The target is a Coenzyme Q-binding protein COQ10 START domain-containing protein from Gammaproteobacteria.

Target sequence: MKIKKEVIILEDINKVFKIINTVENYKNFVPYCNDSFITENSDGTIKGTLKFNLKGFDVTFTTNNSSKHNENINMVLSEGPFKNLEGSFDFKQIKDSTNINFTLDYSVTNPLIDTILDKSMQKIANILIEALINECKR

Starting nanobody, numbered sequentially along the chain: QVQLQESGGGLVQAGGSLRLSCAASGNTFGLFIMGWYRQAPGKEREFVAAINFEGDTAYADSVKGRFTISRDNAKNTVYLQMNSLKPEDTAVYYCASDLGKYWGQGTQVTVSS

This is the structural model for those sequences.
């Protein structure tokens, strides 16, 4: 399963990258996100954790994150409800704007639940991307 | 950690109904997708039904139209309403969370002819 979003934001790439890469602030502007924080792995890489309360149920995503300043952020699921989940943000400055490519790639073992999983992931991804765009424009 | 506790199993005559319950307790991380699976003697565990946090459902072909999965967010509970039961529905029924990350202990359902 794969989600792809391309967005152009009329803001400087330094601002856009900083907002998206500052995962610990997501609880302040992402709907249904009641906690967000980072922890450092022993090798210096970063884990990001987002906690959502969706219709009275808690969902937690923890990813190992790596980034290259103003170029990309890569996320690999370490804890959460999936067998495999990988995400990326790719940034490019275009004149006065920032182009962002978001991809989310995940797999499940049972095709009978693929449809309800895809619906769930599309909704969560849309909530997150919309919140990030709005925060970047503030 | 999430704890899952099934209840509602038992002996029922063919054509009858049962409602299984799965109560979730402890840290509720990972209740993103809840499901029911079953295992008959000598067979592999098979998927029965699943429900996501928005209430979208999926069913195995063998139970469509007879079984209904639902959830009660206030009680942290997922249900399986089983109607028009058949002897081939006889199995241990397991509640599972997060695509099999957490499992309950199982509840026996026996359908007599």
């Amino acid at each position: 399963m794969k989600i792809k979003k391309e967005v152009i934001i009329l803001e400087d790439i330094n601002k856009v990258f900083k907002i998206i890469n500052t995962v610990e602030n997501y609880k302040n502007f992402v709907p249904y996100c009641n906690d967000s924080f980072i922890t450092e792995n022993s090798d210096g890489t970063i884990k990001g954790t987002l906690k959502f309360n969706l219709k009275g149920f808690d969902v937690t995503f923890t990813t190992n994150n790596s980034s290259k300043h103003n170029e990309n952020i890569n996320m690999v699921l370490s804890e959460g409800p999936f067998k495999n989940l990988e995400g990326s943000f790719d940034f490019k400055q275009i004149k006065d704007s920032t182009n962002i490519n978001f991809t989310l790639d995940y797999s499940v073992t049972n095709p009978l639940i693929d449809t309800i999983l895809d619906k769930s992931m599309q909704k969560i991804a849309n909530i997150l991307i919309e919140a990030l765009i709005n925060e970047c424009k503030r | 950690q999430v704890q899952l506790q099934e209840s509602g199993g038992g002996l029922v005559q063919a054509g009858g109904s049962l409602r299984l319950s799965c109560a979730a307790s402890g840290n509720t991380f990972g209740l993103f997708i809840m499901g029911w699976y079953r295992q008959a003697p000598g067979k592999e565990r098979e998927f029965v039904a699943a429900i996501n946090f928005e209430g979208d459902t999926a069913y195995a072909d063998s139970v469509k139209g007879r079984f209904t999965i639902s959830r009660d967010n206030a009680k942290n509970t997922v249900y399986l309403q089983m109607n028009s039961l058949k002897p081939e529905d006889t199995a241990v029924y397991y509640c599972a969370s997060d695509l099999g990350k957490y499992w309950g202990q199982g509840t026996q359902v026996t359908v007599s002819s």

All structures and binding effects here are computed predictions, not experimental findings.

## Mutant 1: position 56

What does D56G, in the binder's CDR2, do to binding?

Prediction: Affinity is expected to stay about the same, and the swap is not kept. Asp56 rests against the target's helical Ile116, which glycine only grazes. A few other contacts go too, including the hydrogen bond from binder Thr28 to target Asp58, so neither this bond nor the Asp56 side chain seems essential.

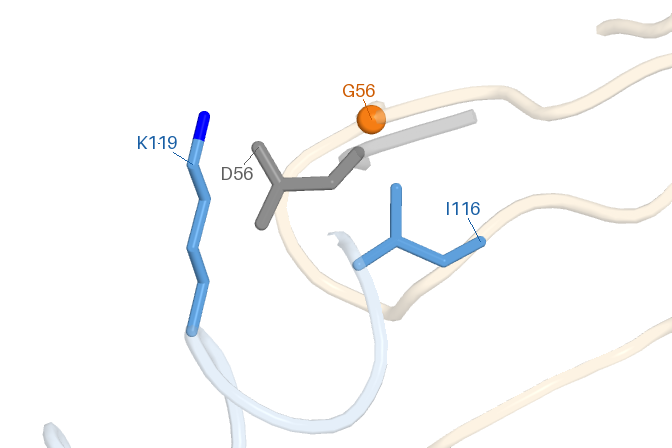
D56G near target Ile116 and Lys119, with the old side chain gray, the new one orange and target residues blue. Throughout, dashed lines are the polar contacts of just the one model drawn; the text goes by what most predictions agree on, which may be fewer bonds.

## Mutant 2: position 33

How does I33R fare in CDR1?

Prediction: The mutant is predicted to bind worse and is dropped. Ile33 lies against Leu117 on the target's helix, whereas the arginine version cannot be placed reliably. A long, charged side chain is probably a poor partner for this hydrophobic surface.

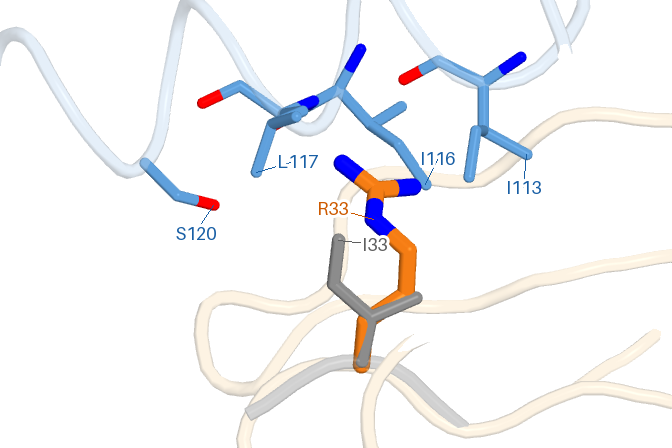
I33R laid onto the earlier design's pose, with target Ile113, Ile116, Leu117 and Ser120.

## Mutant 3: positions 32 and 56

What happens when F32Y in CDR1 joins D56N in CDR2?

Prediction: The pair underperforms in silico and is set aside. Binder Phe32 sits among the target's Val59, Pro81, Phe82, Leu117, Ser120, Met121 and Ile124, while Asp56 meets Ile116. No dependable complex emerges for the mutant. An added hydroxyl may crowd the largely nonpolar pocket, but the two effects cannot be separated.

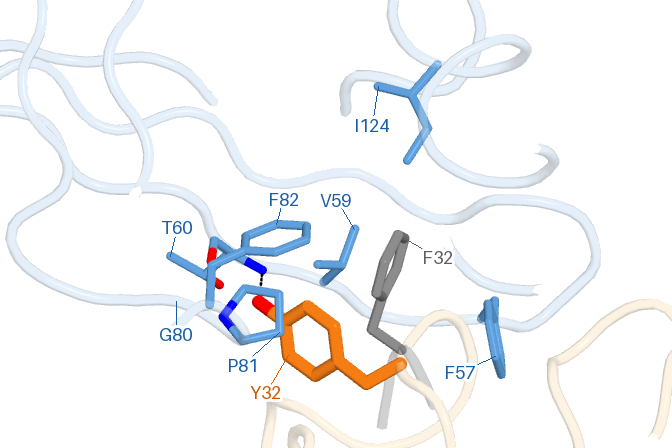
F32Y amid target residues including Val59, Pro81, Phe82 and Ile124.

## Mutant 4: position 53

Does F53R, in CDR2, help or hurt?

Prediction: This swap is expected to reduce affinity, so Phe53 stays. Its ring spans the target's strand residue Leu54 and helix residues Ser120 and Ile124. With arginine, the binding mode is uncertain, plausibly because a charge replaces a ring suited to leucine and isoleucine neighbors.

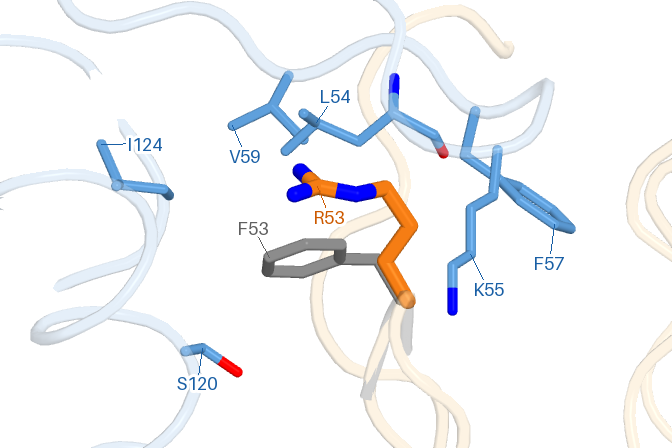
F53R laid onto the earlier design's pose, with target residues including Leu54, Phe57, Ser120 and Ile124.

## Mutant 5: positions 33 and 52

What comes of pairing I33M in CDR1 with N52H in CDR2?

Prediction: Together they are predicted to diminish binding, and neither is kept. Both original residues face the target's helix: Ile33 contacts Leu117, while Asn52 leans on Ile116 and hydrogen-bonds to its backbone and to Ser120. The mutant finds no convincing placement. Methionine is hydrophobic and histidine can hydrogen-bond, so shape may be the problem, at either site.

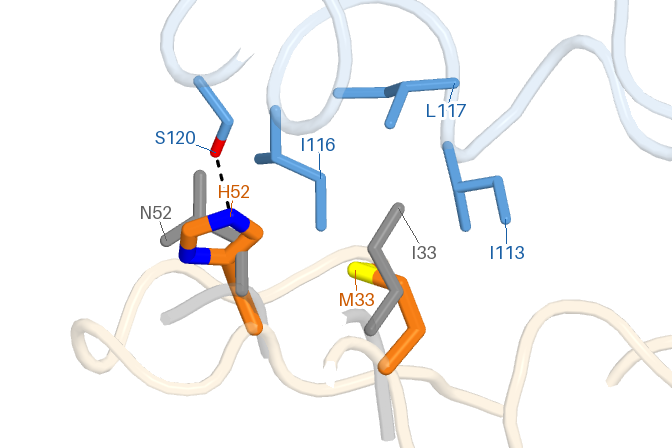
N52H and I33M beside target Ile113, Ile116, Leu117 and Ser120.

## Mutant 6: positions 31 and 51

How does the binder respond to L31V in CDR1 plus I51A in CDR2?

Prediction: Computed binding is essentially unchanged, and the starting nanobody remains the best design so far. Valine preserves Leu31's contact with target Phe57, and position 51 only brushes target Ile116 either way. Binder Leu99 picks up target Leu117 as Phe32 loses it, and contacts with target Asp58 and Ile124 lapse. Both sites appear to tolerate smaller side chains.

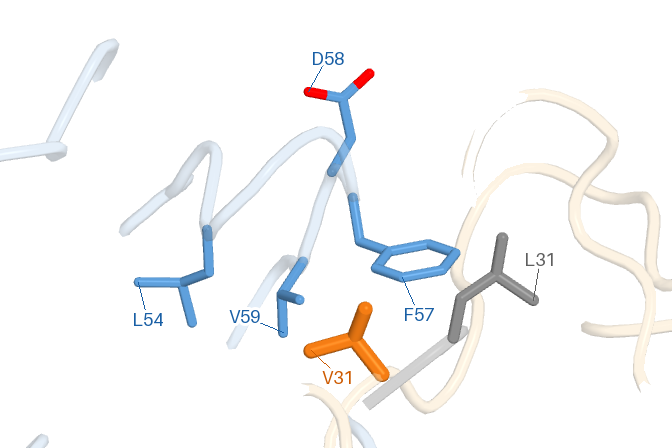
L31V with target Leu54, Phe57, Asp58 and Val59.

## Mutant 7: positions 53 and 98

What if F53R is combined with D98Y in CDR3?

Prediction: This mutant is predicted to bind worse than the best design so far and is discarded. It replaces both the ring facing target Leu54, Ser120 and Ile124 and the aspartate beside target Pro81, and its orientation is unresolved. Since F53R alone already underperforms, little can be inferred about Tyr98.

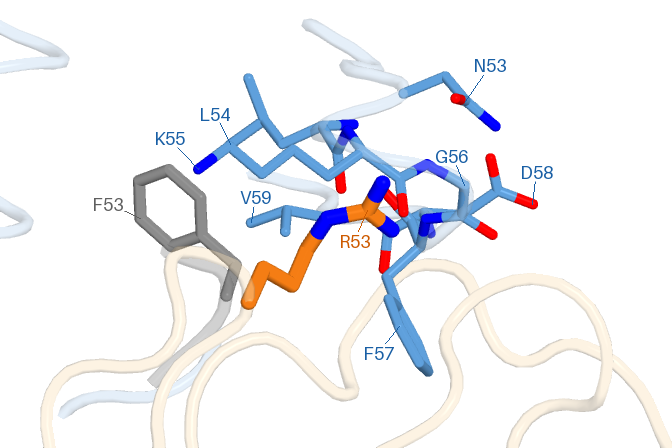
F53R laid onto the earlier design's pose, alongside the target stretch from Asn53 to Val59.

## Mutant 8: position 52

What is the effect of N52Q alone?

Prediction: Glutamine is expected to reduce affinity, so Asn52 is retained. The swap keeps the amide but adds a methylene, and the complex can no longer be modelled with confidence. Asparagine's length may be what positions its hydrogen bonds to target Ser120 and the Ile116 backbone.

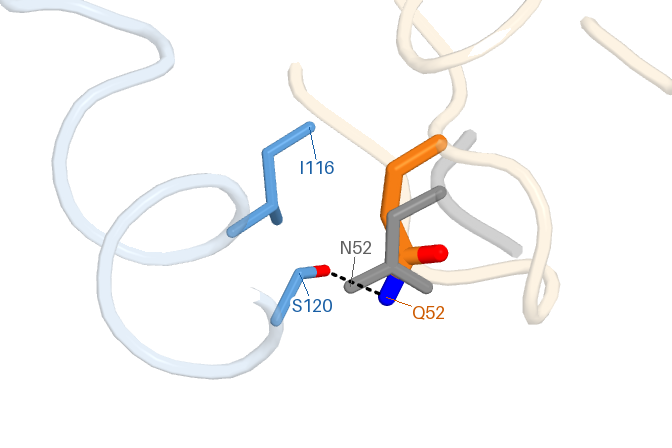
N52Q next to target Ile116 and Ser120.

## Mutant 9: position 32

Where does F32V, in CDR1, leave the design?

Prediction: It outperforms the starting nanobody in silico and becomes the best design so far. Valine gives up Phe32's extensive pocket contacts and only skims target Phe57 and Ser120. Binder Phe53 gains target Phe57, while Glu54 loses its salt bridge to target Lys123 and Asn73 its contact with target Lys55. These changes do not readily explain the gain. Perhaps a smaller residue lets the loops settle better, which would also fit the result with bulky tyrosine.

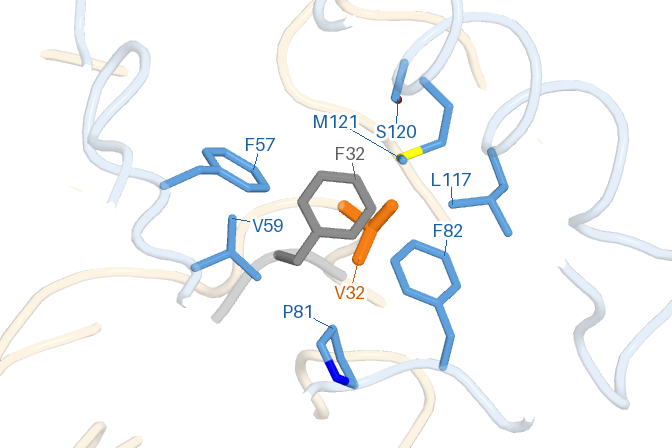
F32V among target residues including Phe57, Val59, Pro81, Phe82 and Met121.

## Mutant 10: positions 31 and 57

With Val32 in place, what do L31P in CDR1 and T57I in CDR2 do?

Prediction: The combination is predicted to diminish binding and is not carried forward. In the best design so far, binder Leu31 lies against target Phe61, and binder Thr57 hardly reaches target Ile116. The mutant has no trustworthy docked structure. Proline restricts the backbone and lacks an amide hydrogen, which could disturb CDR1, though T57I may also contribute.

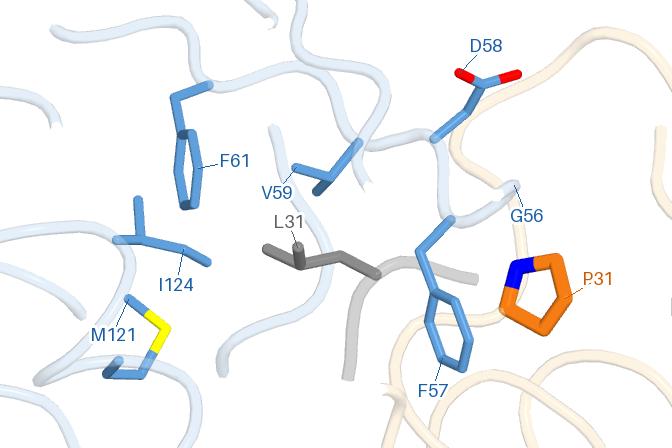
L31P laid onto the earlier design's pose, with target residues including Phe57, Asp58, Val59 and Phe61.

## Mutant 11: positions 29 and 31

How do F29Y and L31G, both in CDR1, compare with the best design so far?

Prediction: They are expected to enhance affinity greatly, and both are kept. Gly31 trades leucine's contact with target Phe61 for a backbone-to-backbone hydrogen bond with target Asp58. Tyr29, like phenylalanine before it, makes only glancing contact with Asp58. Binder Met34 gains target Phe57, while binder Ala58 loses target Ile113. Flexible glycine may let the loop lie along the target's strand, but neither swap is tested alone.

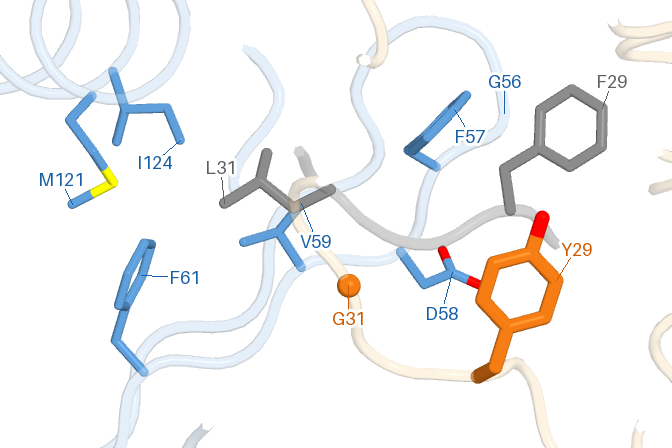
L31G and F29Y with target residues including Phe57, Asp58, Val59 and Phe61.

## Mutant 12: position 28

What does T28R change in CDR1?

Prediction: The mutant performs about equally in silico, so Thr28 stays. Arginine remains against target Asp58 and replaces threonine's hydrogen bond with a salt bridge, while binder Lys101 loses touch with target Gly80. The charge pair may offer little beyond the bond it replaces.

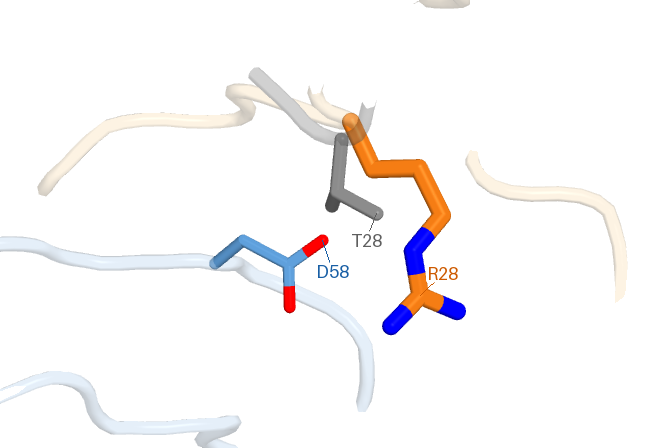
T28R beside target Asp58.

## Mutant 13: positions 33 and 52

What follows from I33V together with N52W?

Prediction: The mutant is predicted to bind far worse and is dropped. It docks differently, with Val33 touching target Ile116 but no longer Leu117. Trp52 reaches target Ile116, Lys119 and Lys123 and still hydrogen-bonds to Ser120, but lacks asparagine's bond to the Ile116 backbone. The large ring may displace the binder, although the shorter valine could share responsibility.

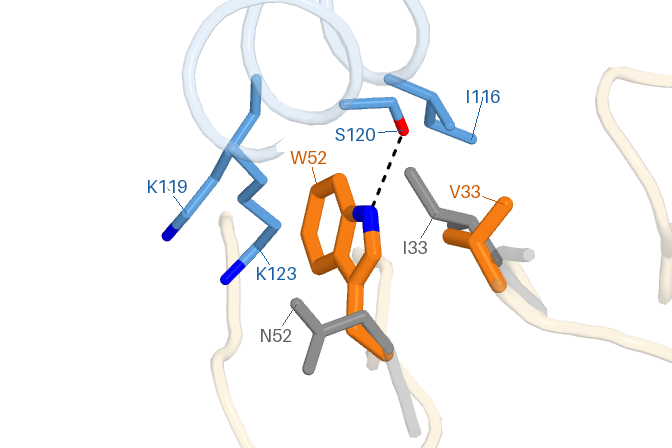
N52W and I33V, with the old binder laid onto the new pose, near target Ile116, Lys119, Ser120 and Lys123.

## Mutant 14: positions 33 and 59

How does I33K in CDR1 fare alongside Y59H in CDR2?

Prediction: A large drop in affinity is expected, and both swaps are left behind. Binder Ile33 covers target Ile116 and Leu117, whereas Tyr59 scarcely meets target Leu112. The mutant's position on the target is unclear. Lysine is the likelier cause, given the arginine result, but it is not isolated.

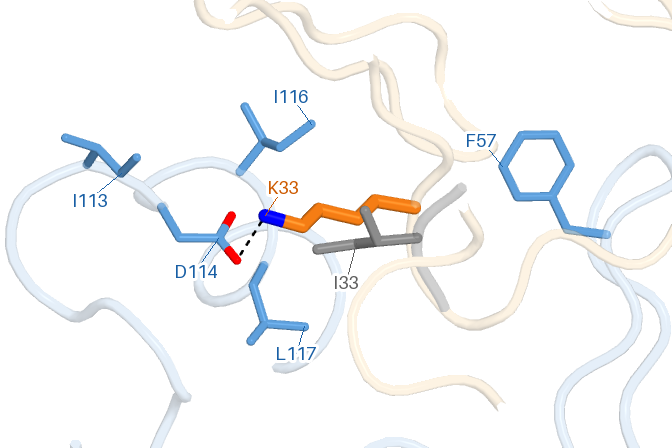
I33K with target Phe57, Ile113, Asp114, Ile116 and Leu117.

## Mutant 15: positions 34 and 54

What do M34V in CDR1 and E54N in CDR2 do together?

Prediction: The pair is predicted to boost binding and is adopted. Val34 keeps methionine's contact with target Phe57, and Asn54 hydrogen-bonds to target Lys55, where glutamate forms a salt bridge. Binder Tyr29 gains a backbone hydrogen bond with target Asp58, while Asn52 and Asp56 meet target Ile116 and Lys119, respectively. CDR3 loses contacts with target Ile113 and Gly80. Shorter side chains may allow a closer fit, though neither swap can be credited alone.

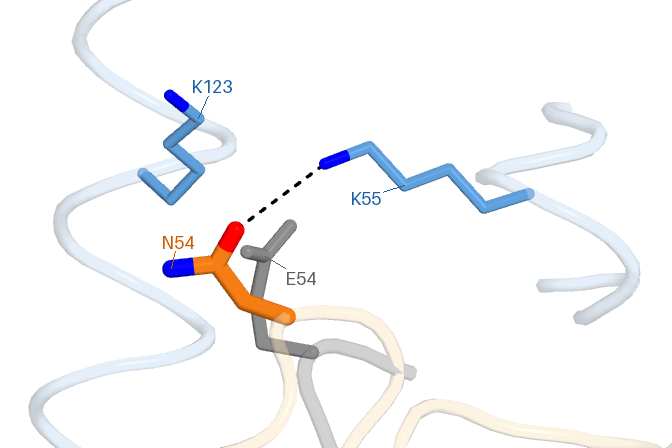
E54N near target Lys55 and Lys123.

## What the target favors

The best design overall carries F29Y, L31G, F32V, M34V and E54N. It is predicted to bind far better than the starting nanobody, with a confidently modelled interface.

Final sequence: QVQLQESGGGLVQAGGSLRLSCAASGNTYGGVIVGWYRQAPGKEREFVAAINFNGDTAYADSVKGRFTISRDNAKNTVYLQMNSLKPEDTAVYYCASDLGKYWGQGTQVTVSS

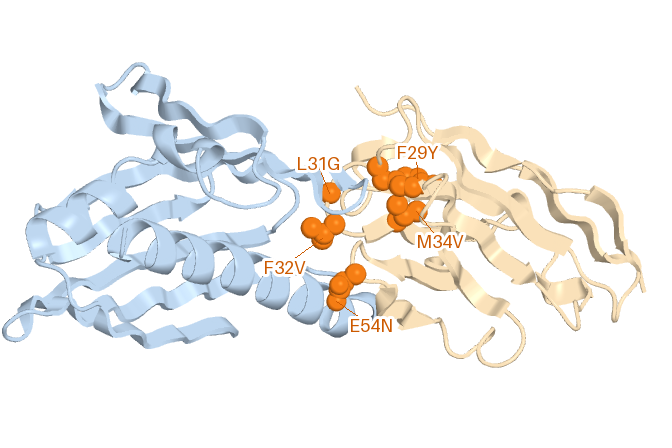
The whole final complex, with the target pale blue, the binder pale orange and side chains that differ from the start as orange spheres.

Along the target's Lys55 to Val59 stretch, the predictions favor backbone pairing and compact side chains. Binder Tyr29 forms backbone hydrogen bonds with Gly56 and Asp58, as Gly31 does with Asp58. Val32 meets target Val59, and Tyr29, Val34, Phe53 and Arg71 surround target Phe57. Neutral polar residues suffice at binder positions 28 and 54, facing Asp58 and Lys55.

Against the target's helix, the predictions favor hydrophobic cover and a short amide: Ile33 on Ile116 and Leu117, Phe47 on Leu112 and Ile113, and Asn52 bonded to Ser120. Aromatic Phe53 bridges this helix and target Leu54, while CDR3's Asp98 and Leu99 rest on target Pro81.

The predictions disfavor positive charge at binder positions 33 and 53, larger residues at 52, an aromatic ring at 32 and possibly proline at 31. Overall, they appear to reward a close fit more than added bulk or salt bridges.